The target was the MpsC domain-containing protein of the Na+-translocating membrane potential-generating system from Paenibacillus oryzisoli, possibly a single domain of it. Its site was a largely helical surface of mixed hydrophobic and charged character.

Target sequence: MKREVGFNEILRKIRKDLFGKGPERIHTKFVDNMAVSILYGNMTHSEKFMSQHENGRQMIDEARTKWIRTICLGDDYKPILERYMTNKLVHTFLDFKIEEDMAVSVLVFENKIDLD

The starting design was a 66-residue minibinder: NELEEFYELLKKDADESTSPKAVEYKMPYTDLFKKSTDNKDLSKVLEDYEKYLDEKYEELKKEKNQ

Structure prediction before any mutation:
């Protein structure tokens, strides 16, 4: 199994646990010590409804940004990723683009990512 | 009615949540919407949803502890 496939499944489970819904599609590429992921189809049913309005889109952006910073940097999920990657996670960069229902992550590891 | 549809979608999302964290994620939405609207009907929907979320959160906490 390609390492990206298992990495994506871990991200999917983490996102489902945090938001109640996992992304519909994930594309990940490993570049040296970075895992660069694009995740589509992240919004829940009510979020899709709210996103039809500018005020709703702004609120989703605020809520997801706040939640991602609070939880994704927490201790509950970092060890799961580090164990799978056999590599220490040292930085995370996360953003969400509501209009495309697209999330992006750059997870920076201490060492070059082993593709095997 | 649009408000009825919105409330049903809110409940559906909460019902599909299997983690207390996922329910906890939804709680700020009620606060954010209340602060941004003068619409009394929407405010009522959000108050009902907040109560529903509180009940769901406690339910999931009990299940996790068993």
């Amino acid at each position: 199994m390609k390492r990206e496939v298992g990495f994506n499944e871990i991200l999917r489970k983490i996102r489902k646990d945090l938001f109640g819904k996992g992304p519909e599609r994930i594309h990940t590429k490993f570049v040296d010590n970075m895992a660069v992921s694009i995740l589509y189809g992240n919004m829940t049913h009510s979020e899709k409804f709210m996103s039809q309005h500018e005020n709703g889109r702004q609120m989703i952006d605020e809520a997801r940004t706040k939640w991602i910073r609070t939880i994704c940097l927490g201790d509950d999920y970092k060890p799961i990723l580090e164990r799978y990657m056999t590599n220490k996670l040292v930085h995370t960069f996360l953003d969400f683009k509501i209009e495309e229902d697209m999330a992006v992550s750059v997870l920076v590891f201490e060492n070059k990512i082993d593709l095997d | 009615n649009e408000l009825e549809e919105f409330y049903e979608l809110l409940k559906k999302d909460a019902d599909e949540s299997t983690s207390p964290k996922a329910v906890e994620y939804k709680m700020p939405y009620t606060d954010l919407f209340k602060k941004s609207t003068d619409n009394k009907d929407l405010s009522k929907v959000l108050e009902d949803y907040e109560k529903y979320l509180d009940e769901k959160y406690e339910e999931l906490k009990k299940e996790k502890n068993q």

All structures and outcomes here were computed, and no affinity was measured. Initially, the binder's first helix lay against target Thr44, His45, Ser46, Phe49 and Met50, and a loop reached target Asp17. Its second helix covered target Phe19, Glu47, Met50, Met59, Ala63 and Trp67. Each candidate was compared with the parent, the best design up to that point.

With E24V, predicted binding weakened. Binder Glu24, in the second helix, had only grazed target Trp67, yet the candidate had no reliable docked structure. So faint a contact does not explain the loss, though valine's poorer fit to helices may have mattered.

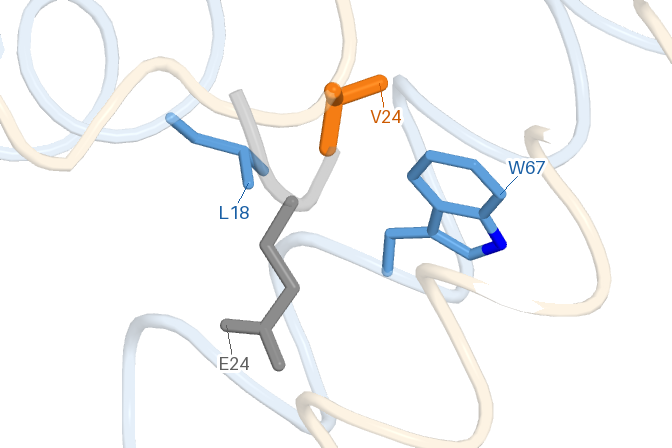
E24V near target Leu18 and Trp67, with the old side chain gray, the new one orange and target residues blue. These views use one predicted model apiece and draw its polar contacts as dashes; only those that persist from model to model count as bonds in the text.

When the binder underwent S36N, its complex was predicted to form more readily. Binder Ser36, further along the second helix, had brushed target Asn55 and Met59, whereas asparagine rested against Met59, probably thanks to its longer reach. Binder Lys26 also gained a hydrogen bond to target Ser46. This candidate became the parent.

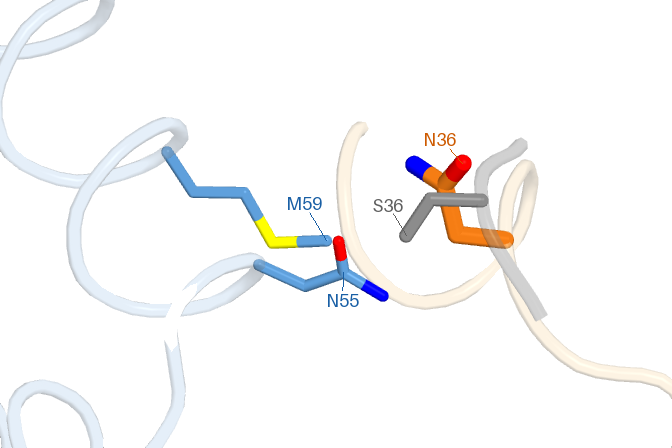
S36N beside target Asn55 and Met59.

S19R seemed, in the model, to diminish affinity sharply. Binder Ser19, in the loop, had sat against target Asp17 and hydrogen-bonded to its backbone. With arginine, the binder could not be placed with confidence. Despite the nearby acid, a long cation may be unable to replace a short hydroxyl at such close range.

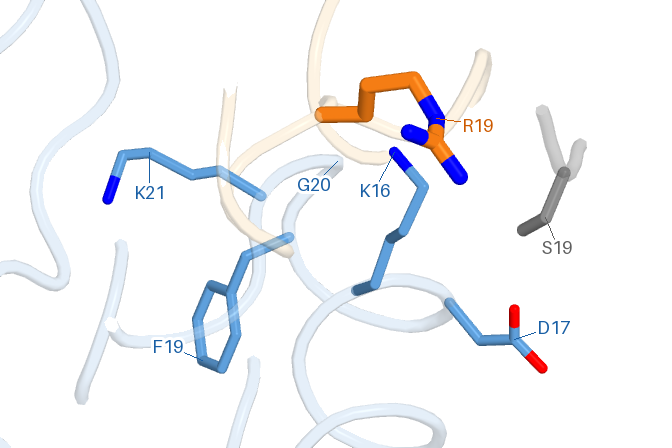
S19R laid onto the parent's pose, near target Lys16, Asp17 and Phe19.

Introduced into the parent, S19D+A22R produced a large predicted loss in binding. Binder Ser19 and Ala22 had both hydrogen-bonded to the backbone of target Asp17, Ala22 through its own backbone, and no dependable complex remained. Aspartate might repel Asp17 and arginine might crowd it, but the two effects could not be separated.

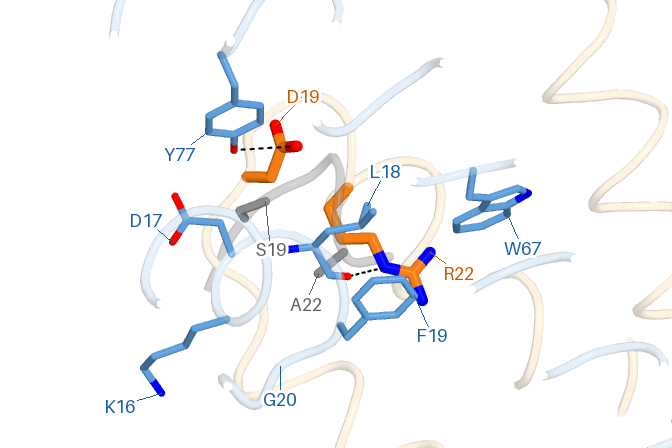
S19D+A22R near target Lys16, Asp17, Leu18 and Phe19.

With Y25S, modelled binding fell. Binder Tyr25, in the second helix, had nestled among target Phe19, Glu47, Ala63, Arg64 and Trp67, hydrogen-bonding to Glu47 and Arg64. Serine instead touched target Leu18 and bonded to the Asp17 backbone. These contacts apparently could not replace a ring that offered both broad packing and a polar tip.

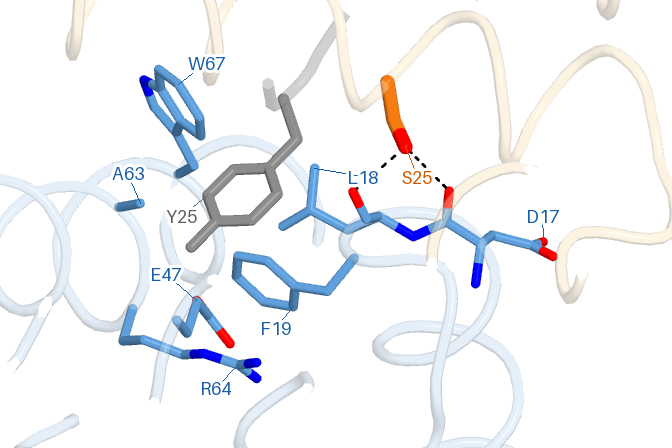
Y25S among target Asp17, Leu18, Phe19, Glu47, Arg64 and Trp67.

A binder carrying K26F was expected to form its complex more readily. Binder Lys26 had hydrogen-bonded to target Thr44 and Ser46, whereas phenylalanine lay against Phe19 and Thr44. Binder Tyr29 switched its hydrogen bond from target Glu47 to Ser46, and binder Phe6 gained contact with Ser46. A ring plausibly suited this partly hydrophobic spot better than a flexible charge, and the mutation was kept.

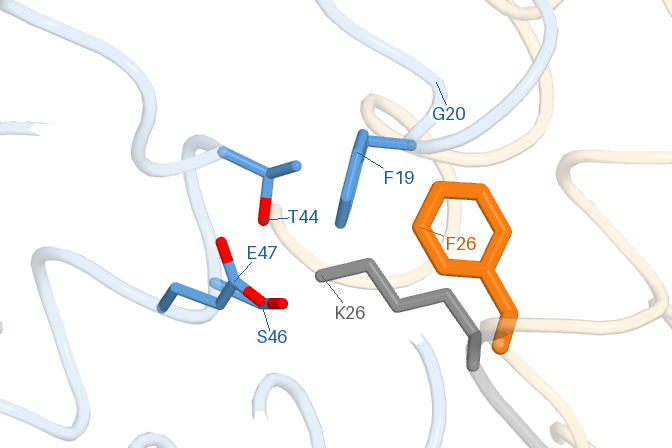
K26F beside target Phe19, Thr44 and Ser46.

A22L appeared to cut predicted affinity severely. Binder Ala22 had shared a backbone-to-backbone hydrogen bond with target Asp17, and the leucine candidate found no convincing placement. Main chains that close probably leave little room for bulk, which would also fit the earlier result with arginine.

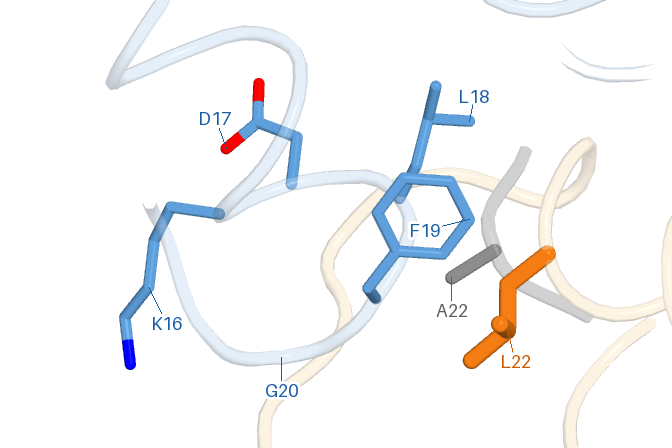
A22L near target Asp17, Leu18 and Phe19.

In the parent, F26L brought a large computed loss in binding. Binder Phe26 had leaned on target Phe19 and Thr44, but leucine held no lasting contact, and binder Phe6 and Tyr29 lost their contacts with target Ser46. Hydrophobicity alone seemed insufficient without the ring's reach and flat face.

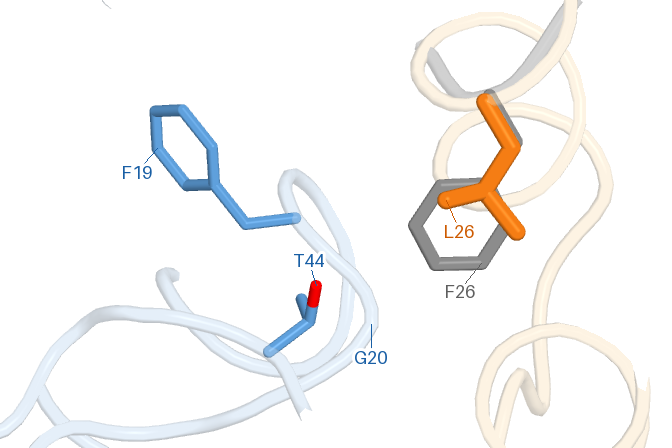
F26L beside target Phe19, Gly20 and Thr44.

With D13E+F33R, predicted binding weakened greatly. Binder Asp13, in the first helix, had hydrogen-bonded to the target's Thr44 and Ser46 side chains and the His45 and Ser46 backbone. Binder Phe33 had covered target Met50 and Met59. The candidate gave no trustworthy complex. A longer acid could disrupt the polar network, and arginine would put charge against methionines, so either might be responsible.

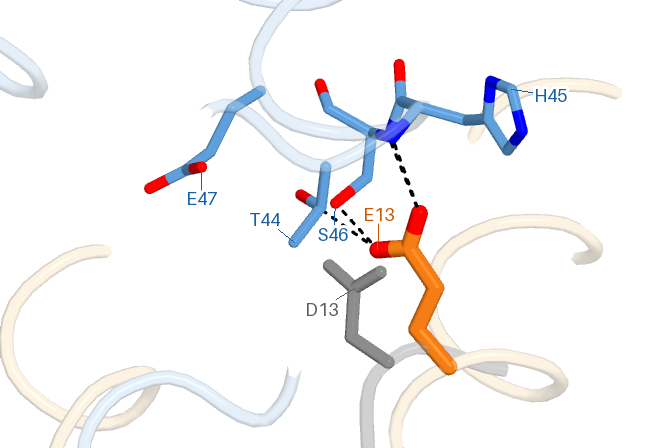
D13E beside target Thr44, His45 and Ser46.

After E16Y, the complex was predicted to form far less readily. Binder Glu16, late in the first helix, had hydrogen-bonded to target His45 and, through its backbone, to target Lys16. With tyrosine, the docking became uncertain, suggesting that a rigid ring could not stand in for the flexible carboxylate.

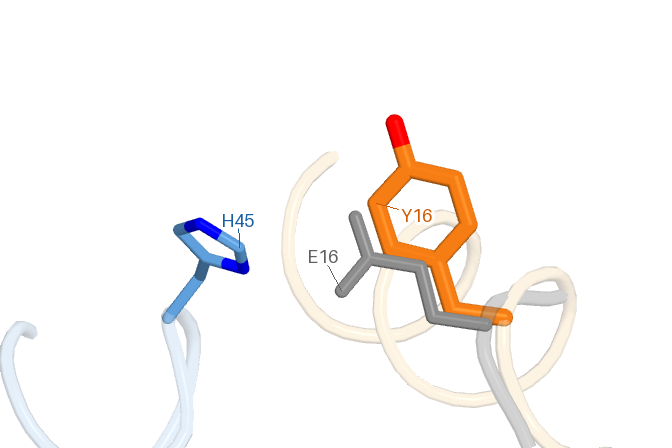
E16Y beside target His45.

Y25E seemed to reduce modelled affinity drastically. Binder Tyr25 had contacted target Phe19, Ala63, Arg64 and Trp67 and hydrogen-bonded to Glu47, while glutamate left no credible binding arrangement. Besides removing the ring, it would bring negative charge near Glu47, perhaps explaining a steeper loss than with serine.

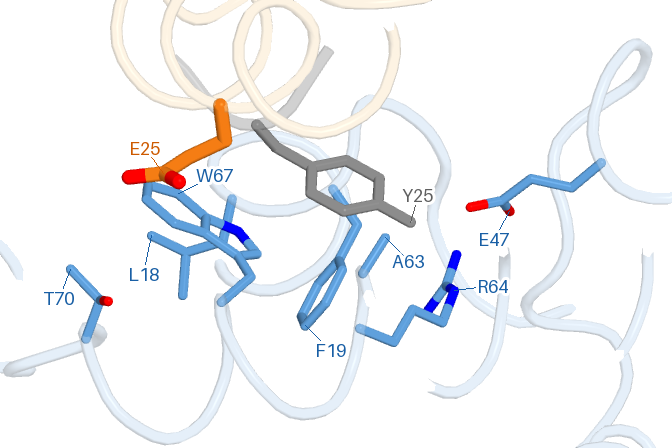
Y25E laid onto the parent's pose, among target Phe19, Glu47, Arg64 and Trp67.

Added to the parent, E2H+Y25H produced a loss in predicted binding. Binder Glu2 had rested on target Phe49, which histidine scarcely reached. Binder His25 preserved tyrosine's contacts with target Phe19, Arg64 and Trp67 and the bond to Glu47, but lost Ala63. The smaller ring looked like a partial substitute, although neither mutation could be blamed alone.

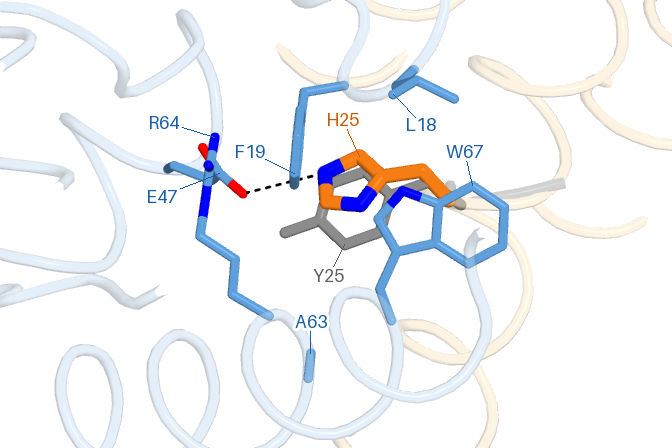
Y25H among target Phe19, Glu47, Ala63, Arg64 and Trp67.

With F26V, computed binding declined. Valine gave up the ring's contacts with target Phe19 and Thr44 and only skimmed Ser46, while binder Glu2 and Glu5 slipped off target Phe49. This again pointed to the ring's value. New contacts, including binder Ala22 against target Phe19, may have made the loss milder than with leucine.

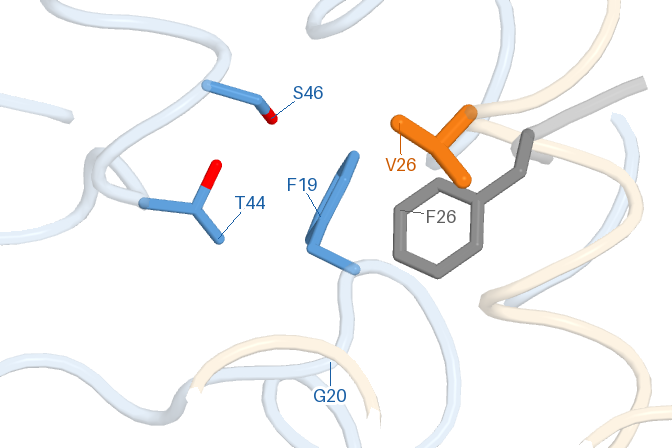
F26V near target Phe19, Thr44 and Ser46.

Given P28L, the binder was predicted to associate more readily. Binder Pro28, within the second helix, had made no persistent contact, whereas leucine settled onto target Ala63 and Trp67. Binder Lys21 traded its salt bridge with target Asp76 for contact with Trp67, and binder Phe26 left target Phe19. Leucine likely both covered hydrophobic surface and restored a backbone hydrogen bond donor to the helix. It was carried forward.

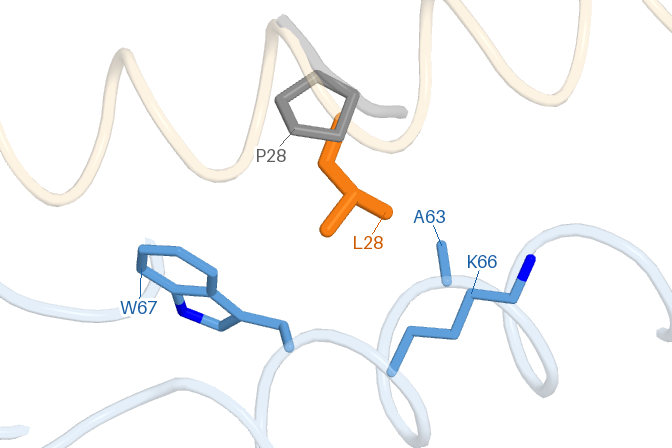
P28L beside target Ala63, Lys66 and Trp67.

Y25G appeared to lower predicted affinity. Tyrosine's packing and its bonds to target Glu47 and Arg64 gave way to a faint touch on Trp67, and binder Leu28 lost target Ala63. Binder Phe26 reached Trp67, but apparently could not make up for the missing ring. Glycine may also have loosened the helix.

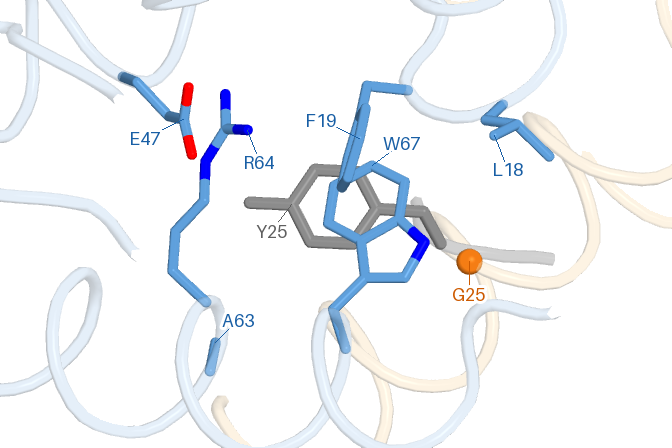
Y25G among target Phe19, Glu47, Ala63, Arg64 and Trp67.

Introduced into the parent, Y29L+F33I produced a predicted gain in binding. Binder Tyr29 had hydrogen-bonded to target Ser46, whereas leucine fitted against Met50 and Ala63. Binder Ile33 retained phenylalanine's contacts with target Met50 and Met59, and binder Leu32 gained Met59. Aliphatic side chains may mesh better with this methionine-rich patch, though neither mutation was tested alone. Both were kept.

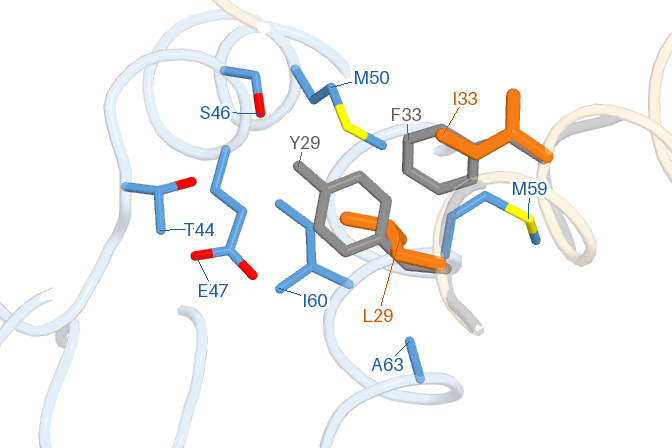
Y29L+F33I near target Ser46, Met50, Met59 and Ala63.

The best design overall combined K26F+P28L+Y29L+F33I+S36N. It had a confidently modelled interface and was predicted to bind far better than the starting design.

Final sequence: NELEEFYELLKKDADESTSPKAVEYFMLLTDLIKKNTDNKDLSKVLEDYEKYLDEKYEELKKEKNQ

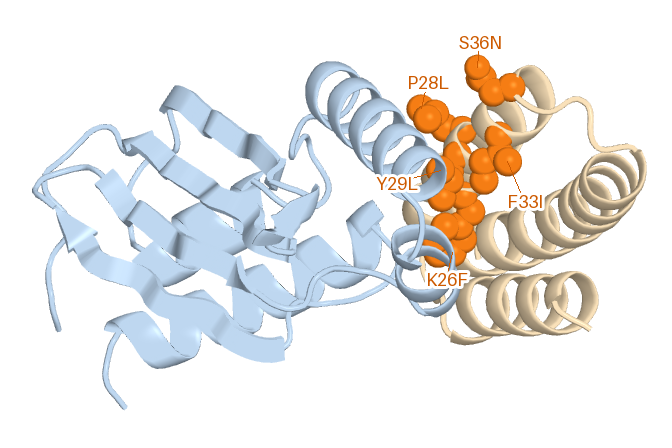
The whole final complex, with the target pale blue, the binder pale orange and side chains that differ from the start as orange spheres.

For this target, the predictions favored a second helix with an aromatic pair followed by an aliphatic face. Binder position 25 did best as tyrosine, packing among target Phe19, Ala63 and Trp67 and bonding to Glu47 and Arg64. Position 26 did best as phenylalanine, finally against target Gly20 and Thr44. Binder Leu28, Leu29, Leu32 and Ile33 together covered target Met50, Met59, Ala63 and Trp67, with binder Asn36 at the edge of Met59.

On the first helix, the favored design retained hydrophobic Phe6, Leu9 and Leu10 over target His45, Ser46 and Phe49, though these were never varied. It also kept Asp13 bonded to target Thr44, His45 and Ser46, and Glu16 to His45. Near target Asp17, the predictions preferred the binder's small Ser19 and Ala22. They argued against bulk or charge at those two positions, smaller or acidic residues at 25, leucine or valine at 26, tyrosine at 16, valine at 24, and the combination of glutamate at 13 with arginine at 33.